Antibody Fv variants against a PadR N-terminal domain-containing protein

The target is transcription regulator PadR N-terminal domain-containing protein: MYFEGSELMNSQLKKGMLEYCVLATLRTSDSYGYQIIKDTSGVIDLSDSTLYPILKRLEKQEAIESYSVEHNGRLRKYYHLTETGLADIQGFLDDWQQVMTVYDYIKGAN

Starting Fv, with heavy and light chains each numbered sequentially: VH: QVQLVQSGAEVKKPGASVKVSCKAFGYTSTNLIIHWVRQAPGQGLEWVGWILMNKGQTRYAQKFQGRVTMTRDTSISTAYMELSRLRSDDTAVYYCARLDKSAGLASSSWGQGTMVTVSS VL: DIQMTQSPSSVSASVGDRVTIACQASQYIYGHLNWYQQRPGKAPQLLIYKASLLKSGVPSRFSGSGSGTDFTLTINSLQPEDFATYYCQQSLELRRTFGGGTKLEIK

Structure prediction before any mutation:
Amino acid sequence: MYFEGSELMNSQLKKGMLEYCVLATLRTSDSYGYQIIKDTSGVIDLSDSTLYPILKRLEKQEAIESYSVEHNGRLRKYYHLTETGLADIQGFLDDWQQVMTVYDYIKGAN
Amino acid sequence: QVQLVQSGAEVKKPGASVKVSCKAFGYTSTNLIIHWVRQAPGQGLEWVGWILMNKGQTRYAQKFQGRVTMTRDTSISTAYMELSRLRSDDTAVYYCARLDKSAGLASSSWGQGTMVTVSS
Amino acid sequence: DIQMTQSPSSVSASVGDRVTIACQASQYIYGHLNWYQQRPGKAPQLLIYKASLLKSGVPSRFSGSGSGTDFTLTINSLQPEDFATYYCQQSLELRRTFGGGTKLEIK
């Protein structure tokens, strides 16, 4: 059996951050699966099996769009950050201020 | 194509409030951001803020923080901008706009503008 | 905030002339720059997005270039309908910022 508190908190924190890390990679330019994994590797490790469900969910939420480009006779699926996706990033950054407030409270708990 | 139609011109006294409406037509998704941009006579464009129509999330320029409130009514596809404690330098045309960012095709729609005149 | 500095503030030109308008961002915005045209008494209209891509229906005499912090709008062979005010606008962030505008007047 896993340590309930530690496993649950880490999993919830990781899940919440993974989606925003993916969105952040698209902020400056459109990208594709392999490149997204490469671009996030400095902050968090993603696998294909973790990434593509995230991309599917983000697309359903209209935070990203996809389109295909022919490259060397093969189709490559690109992803584009929408205005809604930009708003989602901003909302996360705002919520992060509250996370830091809670962190400070815990660190200095009375 | 999204078309934005705004409420009519307003004349107000200093200290009053004004509420401008912006109705969206030809729009089928609630995932729409409406920006508000103003232009004082003879001046350039100044961003006021945005509202996300489906969630009601907002952001305001620091200059307007505390004086501007943006709301919406999704049942009639309408966004609102209310500016309080008006002063003479708030005299401007107020635009609502769709300023979408797109991978292959940009989309931009502006309302016709609402003149707000603040005078004693 | 990302400051957008536009120059010149006005330019006088004749039909058939070539005009160049400059825009500078206070920080790196990659290619996230739009150009708008505003005719007197009208709302602004998008001309160019992502620094260099023409919006559908915009005449090919309009072109944009640049990336990073320095951007240029060029109008080749001016037409009577091109006399208007032009604005650059960064689109990297949802909070949009505009250049101060360039008024293009007939000589």
């Amino acid at each position: 059996m896993y340590f309930e508190g530690s496993e649950l908190m880490n999993s919830q924190l990781k899940k919440g951050m993974l989606e925003y890390c993916v969105l952040a990679t698209l902020r400056t330019s459109d990208s594709y699966g392999y490149q997204i994994i490469k671009d996030t590797s400095g902050v968090i490790d993603l696998s294909d099996s973790t990434l593509y469900p995230i991309l599917k969910r983000l697309e359903k939420q209209e935070a990203i769009e996809s389109y295909s480009v022919e490259h060397n006779g093969r189709l490559r699926k690109y992803y584009h950050l929408t205005e809604t996706g930009l708003a989602d990033i901003q909302g996360f950054l705002d919520d992060w201020q509250q996370v830091m407030t809670v962190y400070d409270y815990i660190k200095g708990a009375n | 194509q999204v078309q934005l139609v705004q409420s009519g011109a307003e004349v107000k006294k200093p200290g009053a409030s004004v509420k401008v409406s912006c109705k969206a037509f030809g729009y089928t998704s609630t995932n729409l951001i409406i920006h508000w941009v103003r232009q004082a006579p003879g001046q350039g464009l100044e961003w006021v803020g945005w509202i996300l129509m489906n969630k009601g999330q907002t952001r305001y320029a620091q200059k307007f923080q505390g004086r501007v409130t943006m709301t919406r009514d999704t049942s009639i596809s309408t966004a609102y901008m209310e500016l309080s404690r008006l002063r003479s330098d708030d005299t401007a045309v107020y635009y609502c706009a769709r300023l979408d960012k797109s991978a292959g095709l940009a989309s931009s729609s502006w309302g016709q503008g609402t003149m707000v005149t603040v005078s004693s | 905030d990302i400051q957008m500095t536009q120059s010149p503030s006005s330019v006088s030109a004749s039909v058939g002339d070539r005009v160049t308008i400059a825009c500078q961002a206070s920080q790196y915005i990659y290619g996230h720059l739009n150009w708008y045209q505003q005719r007197p008494g009208k709302a602004p209209q998008l001309l160019i997005y992502k620094a260099s891509l023409l919006k559908s229906g915009v005449p090919s005499r309009f072109s944009g270039s640049g990336s990073g912090t320095d951007f240029t709008l060029t109008i080749n062979s001016l037409q009577p309908e091109d006399f208007a005010t032009y604005y650059c606008q960064q689109s990297l962030e949802l909070r949009r910022t505009f250049g101060g505008g360039t008024k293009l007047e007939i000589k």

All structures and binding effects described here are computed predictions, not experimental findings.

Variant 1. Heavy asparagine 31 changes to tyrosine, heavy arginine 59 to serine and light tyrosine 30 to valine. Heavy Asn31 hydrogen-bonds to target Glu62 and the Gln61 backbone, heavy Arg59 contacts target Gln90 and salt-bridges Asp94, and light Tyr30 rests on target Thr28. With these changes, the modelled complex seems more loosely bound than the start. No reliable pose emerges, but the loss of polar contacts with acidic target residues is a plausible cause.

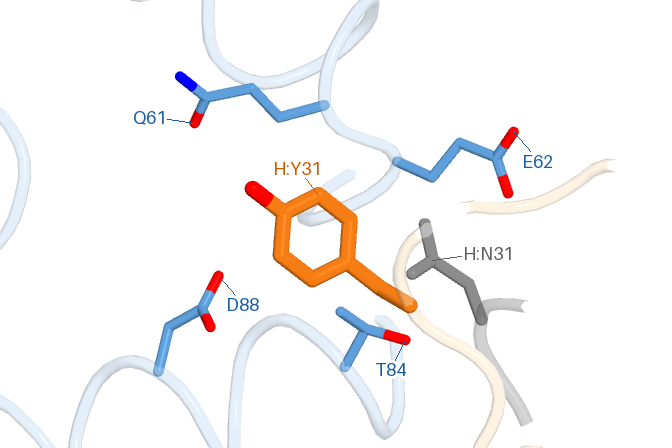
Heavy asparagine 31 to tyrosine near target Gln61 and Glu62, with the old side chain gray, the new one orange and target residues blue. These views use one predicted model apiece and draw its polar contacts as dashes; the text counts only contacts that most of the models share.

Variant 2. Heavy aspartate 100 changes to tyrosine, light lysine 50 to tyrosine and light leucine 92 to glutamine. Heavy Asp100 lies near the like-charged target Glu83, light Lys50 has no stable contact, and light Leu92 grazes target Arg27 and Leu86. Per the model, the combination probably lowers affinity. The pose is uncertain, and any relief of charge repulsion is apparently outweighed.

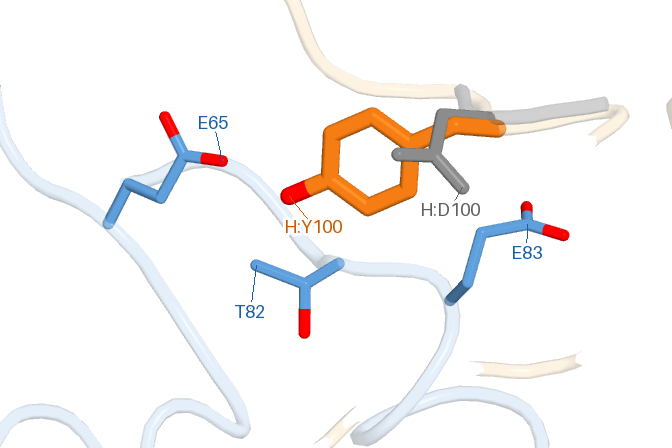
Heavy aspartate 100 to tyrosine, overlaid on the earlier pose near target Glu65 and Glu83.

Variant 3. Heavy serine 29 changes to aspartate and heavy arginine 59 to phenylalanine. The serine hydrogen-bonds to target Glu62, and the arginine pairs with target Asp94. For this variant, the interface is predicted to bind far worse. The model cannot place it reliably, but adding a negative charge and removing a positive one, both beside target carboxylates, is likely unfavorable.

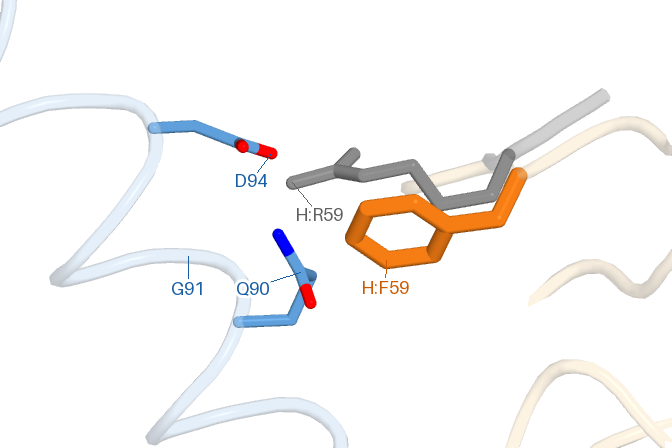
Heavy arginine 59 to phenylalanine near target Gln90, Gly91 and Asp94.

Variant 4. Heavy isoleucine 33, which lies against target Glu83, changes to arginine, and heavy arginine 59, the partner of target Asp94, to asparagine. If both are introduced, the expected result is a large impairment of binding. No dependable pose results. A long charged residue may not fit at heavy position 33, and asparagine cannot preserve the salt bridge.

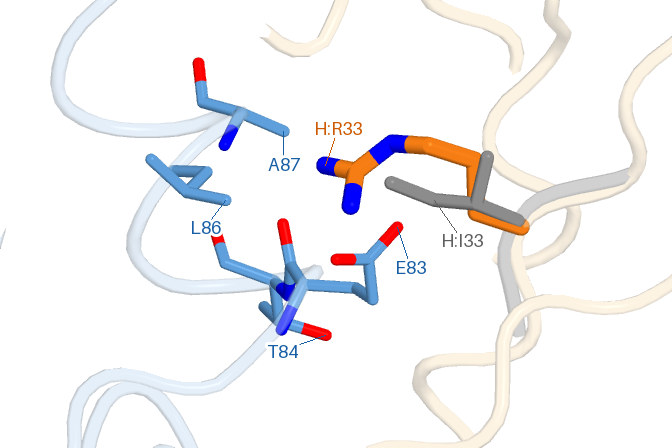
Heavy isoleucine 33 to arginine, overlaid on the earlier pose near target Glu83 and Ala87.

Variant 5. Heavy alanine 103 changes to valine and light arginine 96 to glycine. The alanine touches target His80 and hydrogen-bonds to it through its own backbone, while the arginine salt-bridges target Glu83. This pair is predicted to hurt binding. The geometry is unresolved, though losing the positive charge beside target Glu83 is a reasonable suspect.

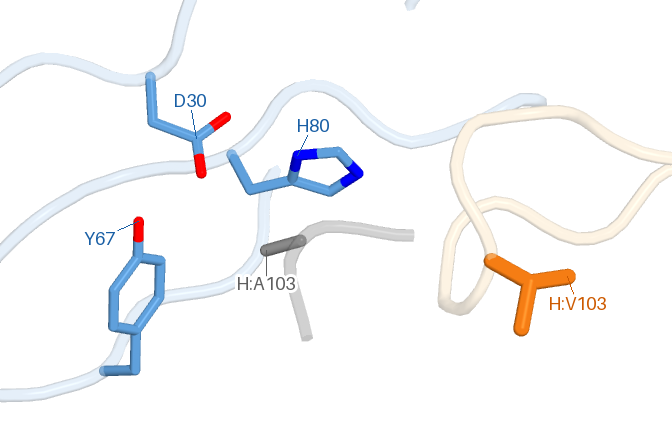
Heavy alanine 103 to valine, overlaid on the earlier pose near target Tyr67 and His80.

Variant 6. Heavy isoleucine 33 changes to lysine and heavy aspartate 100 to tyrosine. Both original residues sit by target Glu83. Predicted target engagement is greatly reduced relative to the start, and the pose is unsettled. Together with variant 4, this suggests that a nearby acid does not make heavy position 33 suitable for a long basic residue, although neither variant isolates that change.

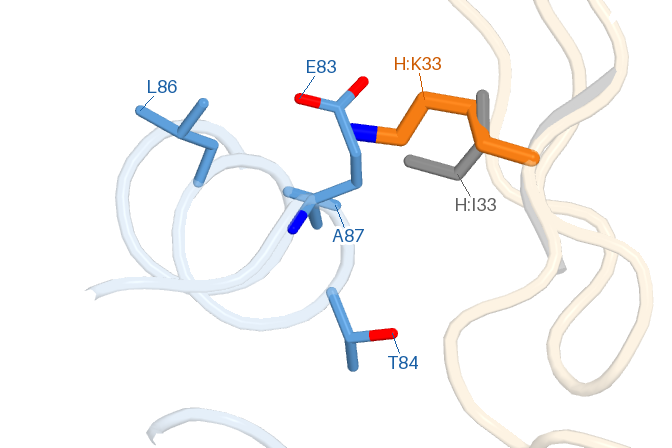
Heavy isoleucine 33 to lysine, overlaid on the earlier pose near target Glu83 and Thr84.

Variant 7. Heavy leucine 52 and light leucine 94 each change to phenylalanine. The former brushes target Thr84 and Ala87, and the latter sits against target Leu86 and Ala87. With both rings, the modelled complex seems much more loosely bound. No trustworthy pose is available, but the added bulk may crowd this target helix.

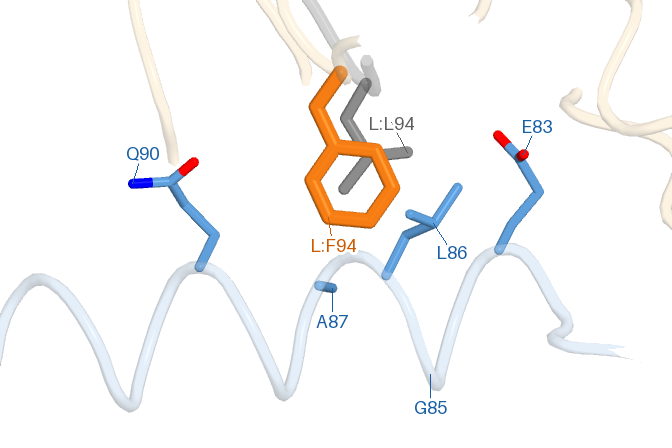
Light leucine 94 to phenylalanine, overlaid on the earlier pose near target Leu86 and Ala87.

Variant 8. Heavy leucine 32 changes to tyrosine, heavy isoleucine 33 to valine and heavy leucine 105 to arginine. Only the isoleucine has a steady contact, with target Glu83. Per the model, these changes probably boost affinity, and the variant replaces the start as the best design so far. Heavy Val33 keeps that contact, while heavy Tyr32 and Arg105 just reach target Thr84 and Glu65, respectively. The heavy Asn31 backbone now bonds to target Thr84, heavy Leu52 settles on target Ala87, and heavy Lys101 packs against target His80. The benefit may therefore come indirectly, from closer seating of the loops.

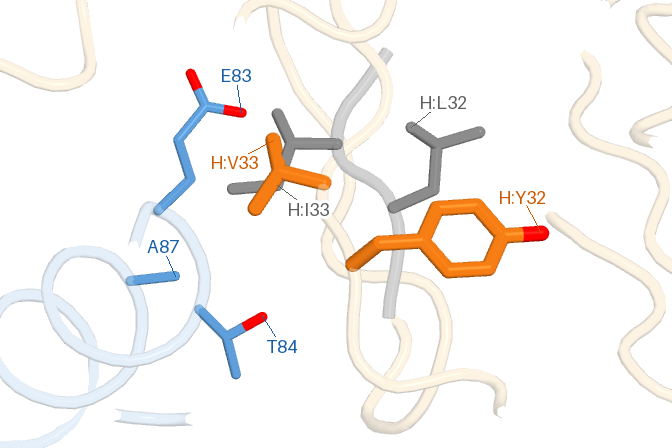
Heavy isoleucine 33 to valine and leucine 32 to tyrosine near target Glu83 and Thr84.

Variant 9. Heavy serine 102 changes to threonine and heavy alanine 103 to arginine. In variant 8, the serine and the alanine backbone hydrogen-bond to target Glu65, and the alanine contacts target Tyr67 and His80. The interface is predicted to bind about as well as in variant 8, which is retained. Heavy Thr102 rests on target Glu65, and heavy Arg103 keeps the backbone bond and the target Tyr67 contact. Packing on target His80 diminishes, apparently at little net cost.

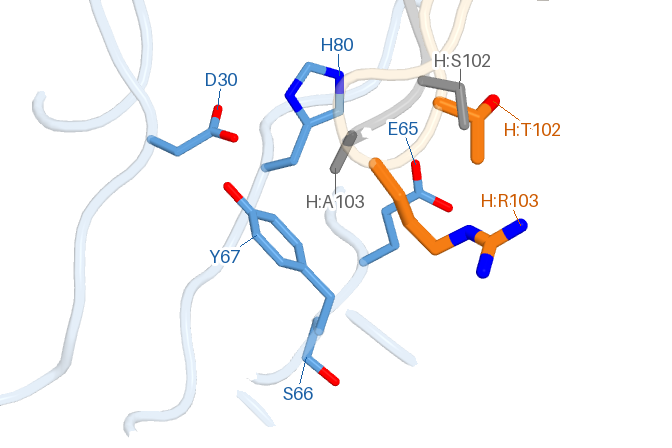
Heavy alanine 103 to arginine and serine 102 to threonine near target Glu65, Tyr67 and His80.

Variant 10. Heavy histidine 35, which hydrogen-bonds to target Glu83, changes to arginine, and heavy leucine 99, which grazes the same residue, to threonine. If both are introduced, essentially no change in binding is expected, and neither is kept. Heavy Arg35 salt-bridges target Glu83, and the repulsion involving heavy Asp100 disappears. Lost packing by heavy Leu52 and Lys101 may offset these gains.

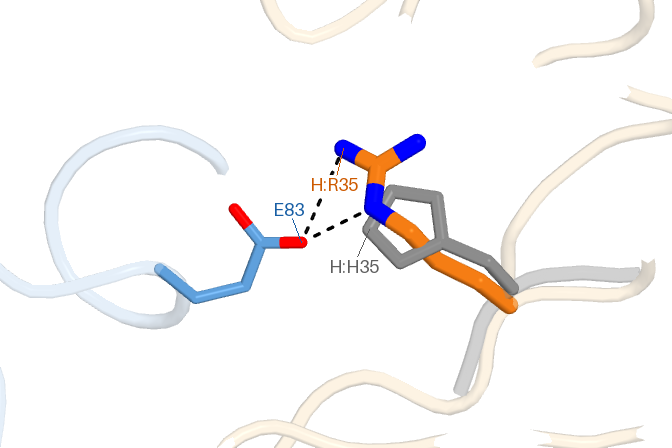
Heavy histidine 35 to arginine beside target Glu83.

Variant 11. Heavy valine 33 and light tyrosine 30 each change to asparagine. They lie against target Glu83 and Thr28, respectively. This pair is predicted to hurt binding severely. Heavy Asn33 adds a hydrogen bond to target Glu83, but light Asn30 scarcely reaches target Thr28. Heavy Ser29 also loses its bond to target Glu62, and heavy Leu52 its packing on target Ala87. The added polar contact probably cannot compensate for the poorer fit.

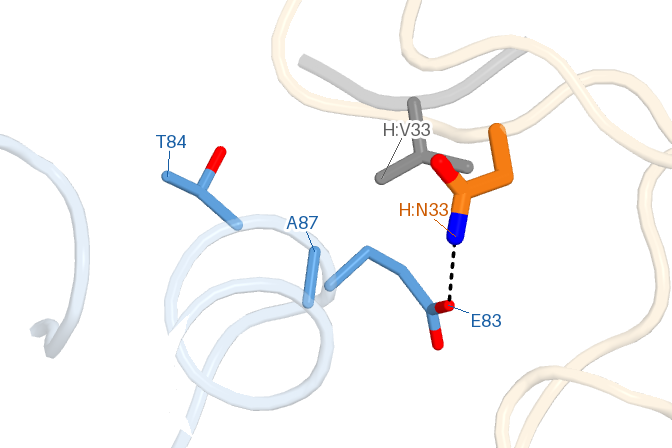
Heavy valine 33 to asparagine near target Glu83, Thr84 and Ala87.

Variant 12. Heavy leucine 52 changes to alanine and light leucine 94 to phenylalanine. The former contacts target Thr84 and Ala87, and the latter target Glu83, Leu86 and Ala87. Computed target engagement is reduced relative to the best design so far. Heavy Ala52 only skims target Ala87, while light Phe94 reaches along the helix to target Leu86, Ile89 and Gln90. Both changes withdraw packing from target Ala87, which may explain the decline.

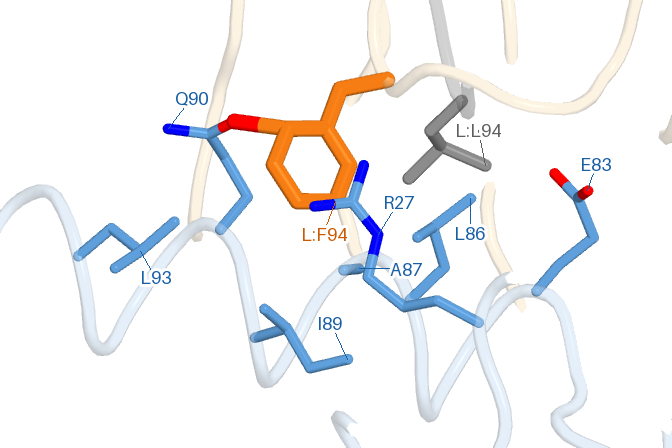
Light leucine 94 to phenylalanine near target Leu86, Ala87, Ile89 and Gln90.

Variant 13. Heavy tryptophan 50 changes to tyrosine, heavy aspartate 100 to lysine and light arginine 96 to lysine. The tryptophan covers target Ala87 and Gln90, while the aspartate lies near target Glu83, which the arginine salt-bridges. With these changes, the modelled complex seems about as tightly bound, so variant 8 stands. Light Lys96 preserves the bridge and heavy Lys100 forms another with target Glu65, but heavy Tyr50 only grazes target Gln90. Better charge pairing and poorer packing may cancel.

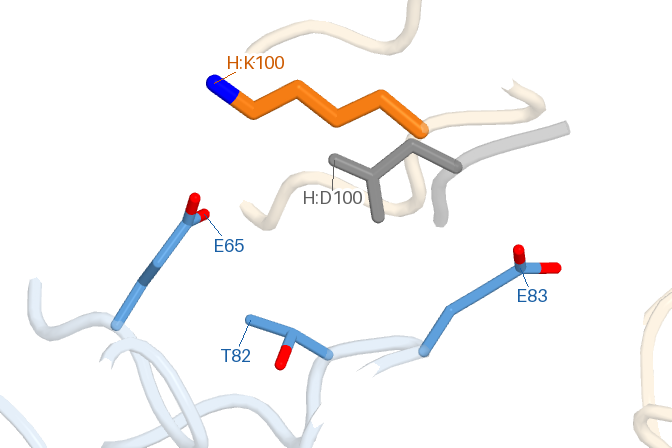
Heavy aspartate 100 to lysine near target Glu65, Thr82 and Glu83.

Variant 14. Heavy leucine 99 changes to histidine and heavy alanine 103 to glutamine. The leucine lightly touches target Glu83, and the alanine contacts target Glu65, Tyr67 and His80. Per the model, the pair probably raises affinity, and both changes are carried forward. Heavy His99 packs against target Thr82 and Glu83, whereas heavy Gln103 merely brushes target Glu65. The heavy Ser102 backbone now bonds to target Glu65, heavy Arg105 bonds to the target Arg27 backbone, and heavy Asp100 no longer sits close to target Glu83. This rearrangement of CDR-H3 contacts may matter more than either new side chain.

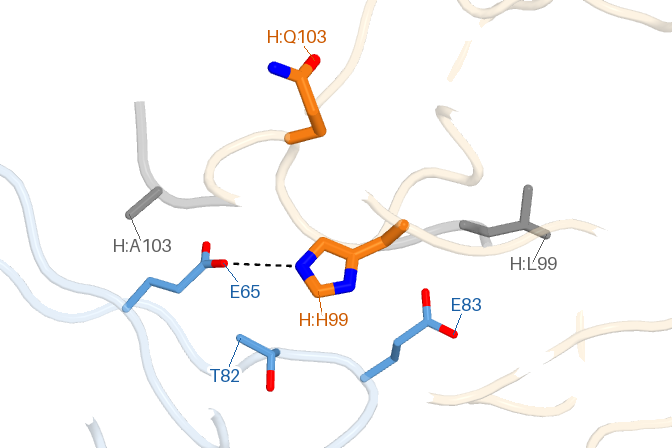
Heavy leucine 99 to histidine and alanine 103 to glutamine near target Glu65 and Glu83, with the earlier binder overlaid on the variant's pose.

Variant 15. Heavy histidine 99 changes to serine and heavy serine 102 to glutamine. The histidine contacts target Thr82 and Glu83, and the serine backbone bonds to target Glu65. For this variant, the interface is predicted to bind better than in variant 14, making it the best design so far. Heavy Gln102 keeps the backbone bond, lies along target Glu65 and hydrogen-bonds to the target Ser66 backbone. Heavy Ser99 still touches target Glu83, and heavy Arg105 gains packing on target Thr82. Glutamine's reach probably suits this target strand, while the small serine may leave room for the arginine.

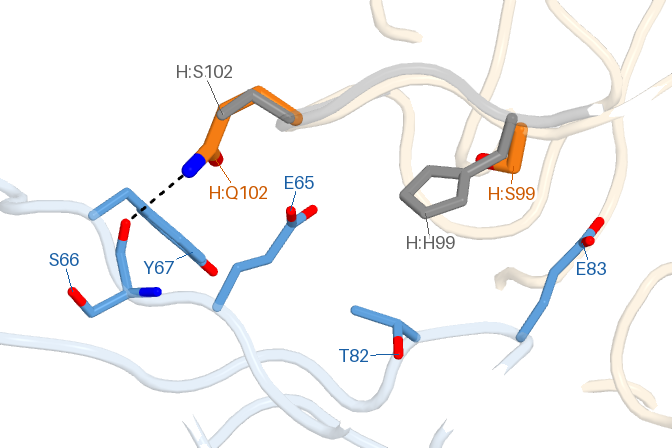
Heavy histidine 99 to serine and serine 102 to glutamine near target Glu65, Ser66 and Glu83.

Variant 16. Heavy leucine 52, which rests on target Ala87, changes to serine, and heavy lysine 101, which grazes target Glu62 and Glu65, to arginine. If both are introduced, binding is expected to stay about the same, and neither is adopted. Heavy Arg101 salt-bridges target Glu62, and heavy Asn54 bonds to target Asp88. These gains may be balanced by heavy Ser52 hardly touching target Ala87 and heavy Gln57 losing its bond to target Asp94.

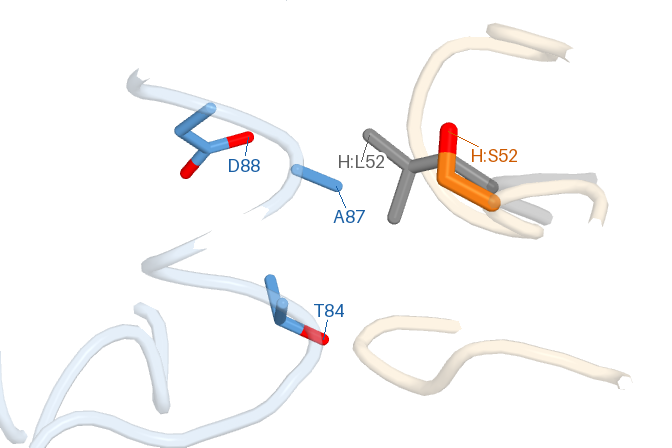
Heavy leucine 52 to serine near target Thr84, Ala87 and Asp88.

Variant 17. Heavy glutamine 102 and heavy arginine 105 each change to histidine. The glutamine engages target Glu65 and Ser66. The arginine bonds to the backbones of target Arg27 and Leu81 and lies across Thr82, Glu83 and Leu86. This pair is predicted to hurt binding. The pose shifts, heavy His102 has no stable contact, and heavy Tyr27 and Ser29 lose their bonds to target Glu62. Heavy His105 keeps most contacts and bonds to target Glu83, but releases target Arg27. The histidines probably lack the reach of the longer, flexible side chains.

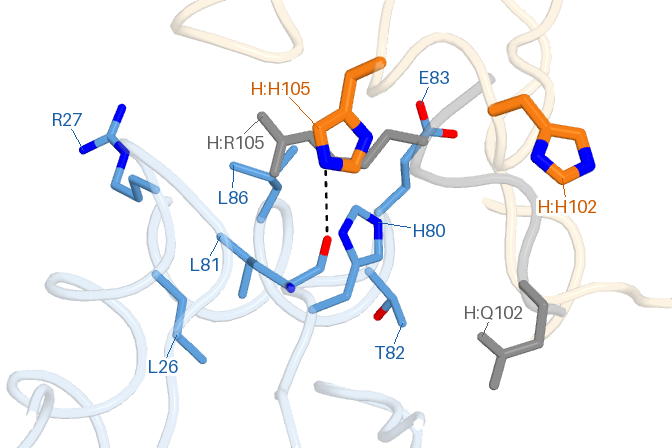
Heavy arginine 105 and glutamine 102, each to histidine, with target Arg27, Leu81 and Glu83.

Variant 18. Heavy glutamine 57 changes to histidine, light serine 91 to tyrosine and light arginine 96 to serine. The glutamine hydrogen-bonds to target Asp94, the serine brushes target Leu86, and the arginine salt-bridges target Glu83. Predicted target engagement is reduced relative to the best design so far. Heavy His57 rests on target Gly91 instead, and neither new light-chain residue holds a contact. As in variant 5, the missing salt bridge is a likely contributor.

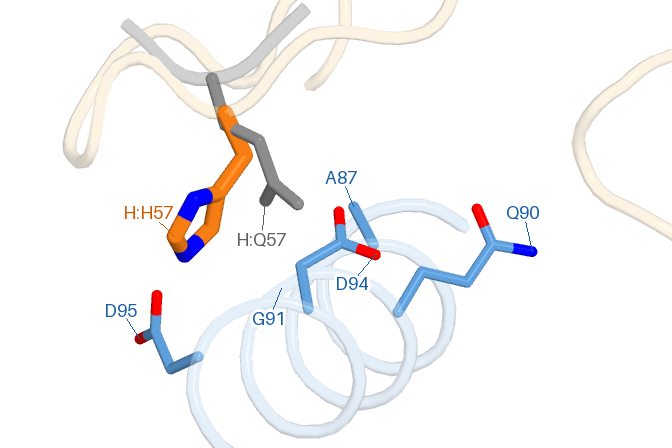
Heavy glutamine 57 to histidine near target Gly91 and Asp94.

The best design overall is variant 15, which is predicted to bind far better than the start. It carries heavy Tyr32, Val33, Ser99, Gln102, Gln103 and Arg105, with the light chain unchanged: VH: QVQLVQSGAEVKKPGASVKVSCKAFGYTSTNYVIHWVRQAPGQGLEWVGWILMNKGQTRYAQKFQGRVTMTRDTSISTAYMELSRLRSDDTAVYYCARSDKQQGRASSSWGQGTMVTVSS VL: DIQMTQSPSSVSASVGDRVTIACQASQYIYGHLNWYQQRPGKAPQLLIYKASLLKSGVPSRFSGSGSGTDFTLTINSLQPEDFATYYCQQSLELRRTFGGGTKLEIK

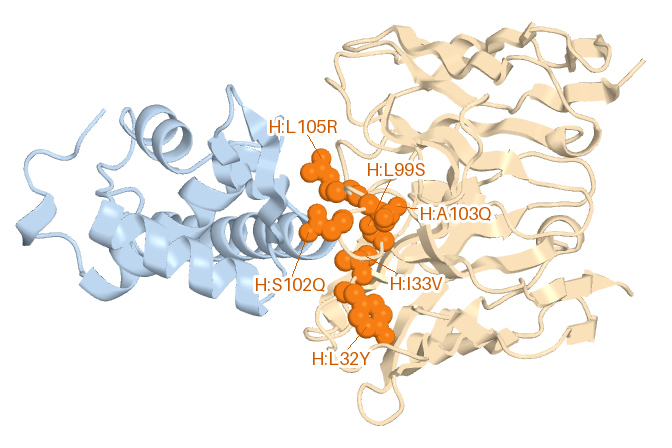
The final complex, with the target pale blue, the binder pale orange and side chains that differ from the start as orange spheres.

The predictions favor a binder that surrounds target Glu83 and follows its helix toward Asp94, although every variant combines changes, so individual preferences are inferred. Around target Glu83, they favor arginine or lysine at light 96, a hydrogen-bond donor at heavy 35, a compact hydrophobic residue at heavy 33, and serine at heavy 99 alongside arginine at heavy 105. Target Leu86 and Ala87 suit nonpolar cover, supplied by light Leu94 and heavy Trp50 and Leu52, while target Asp88 and Asp94 suit the positive charges of heavy Lys55 and Arg59.

Beyond the helix, the predictions favor neutral hydrogen-bonding residues at heavy 27, 29 and 31 facing target Gln61 and Glu62, glutamine at heavy 102 reaching target Glu65 and Ser66, and tyrosine at light 30 on target Thr28. They disfavor combinations that put long basic residues or asparagine at heavy 33, an acid at heavy 29, tyrosine at heavy 100 or phenylalanine at light 94, and those that remove the positive charge at heavy 59 or light 96.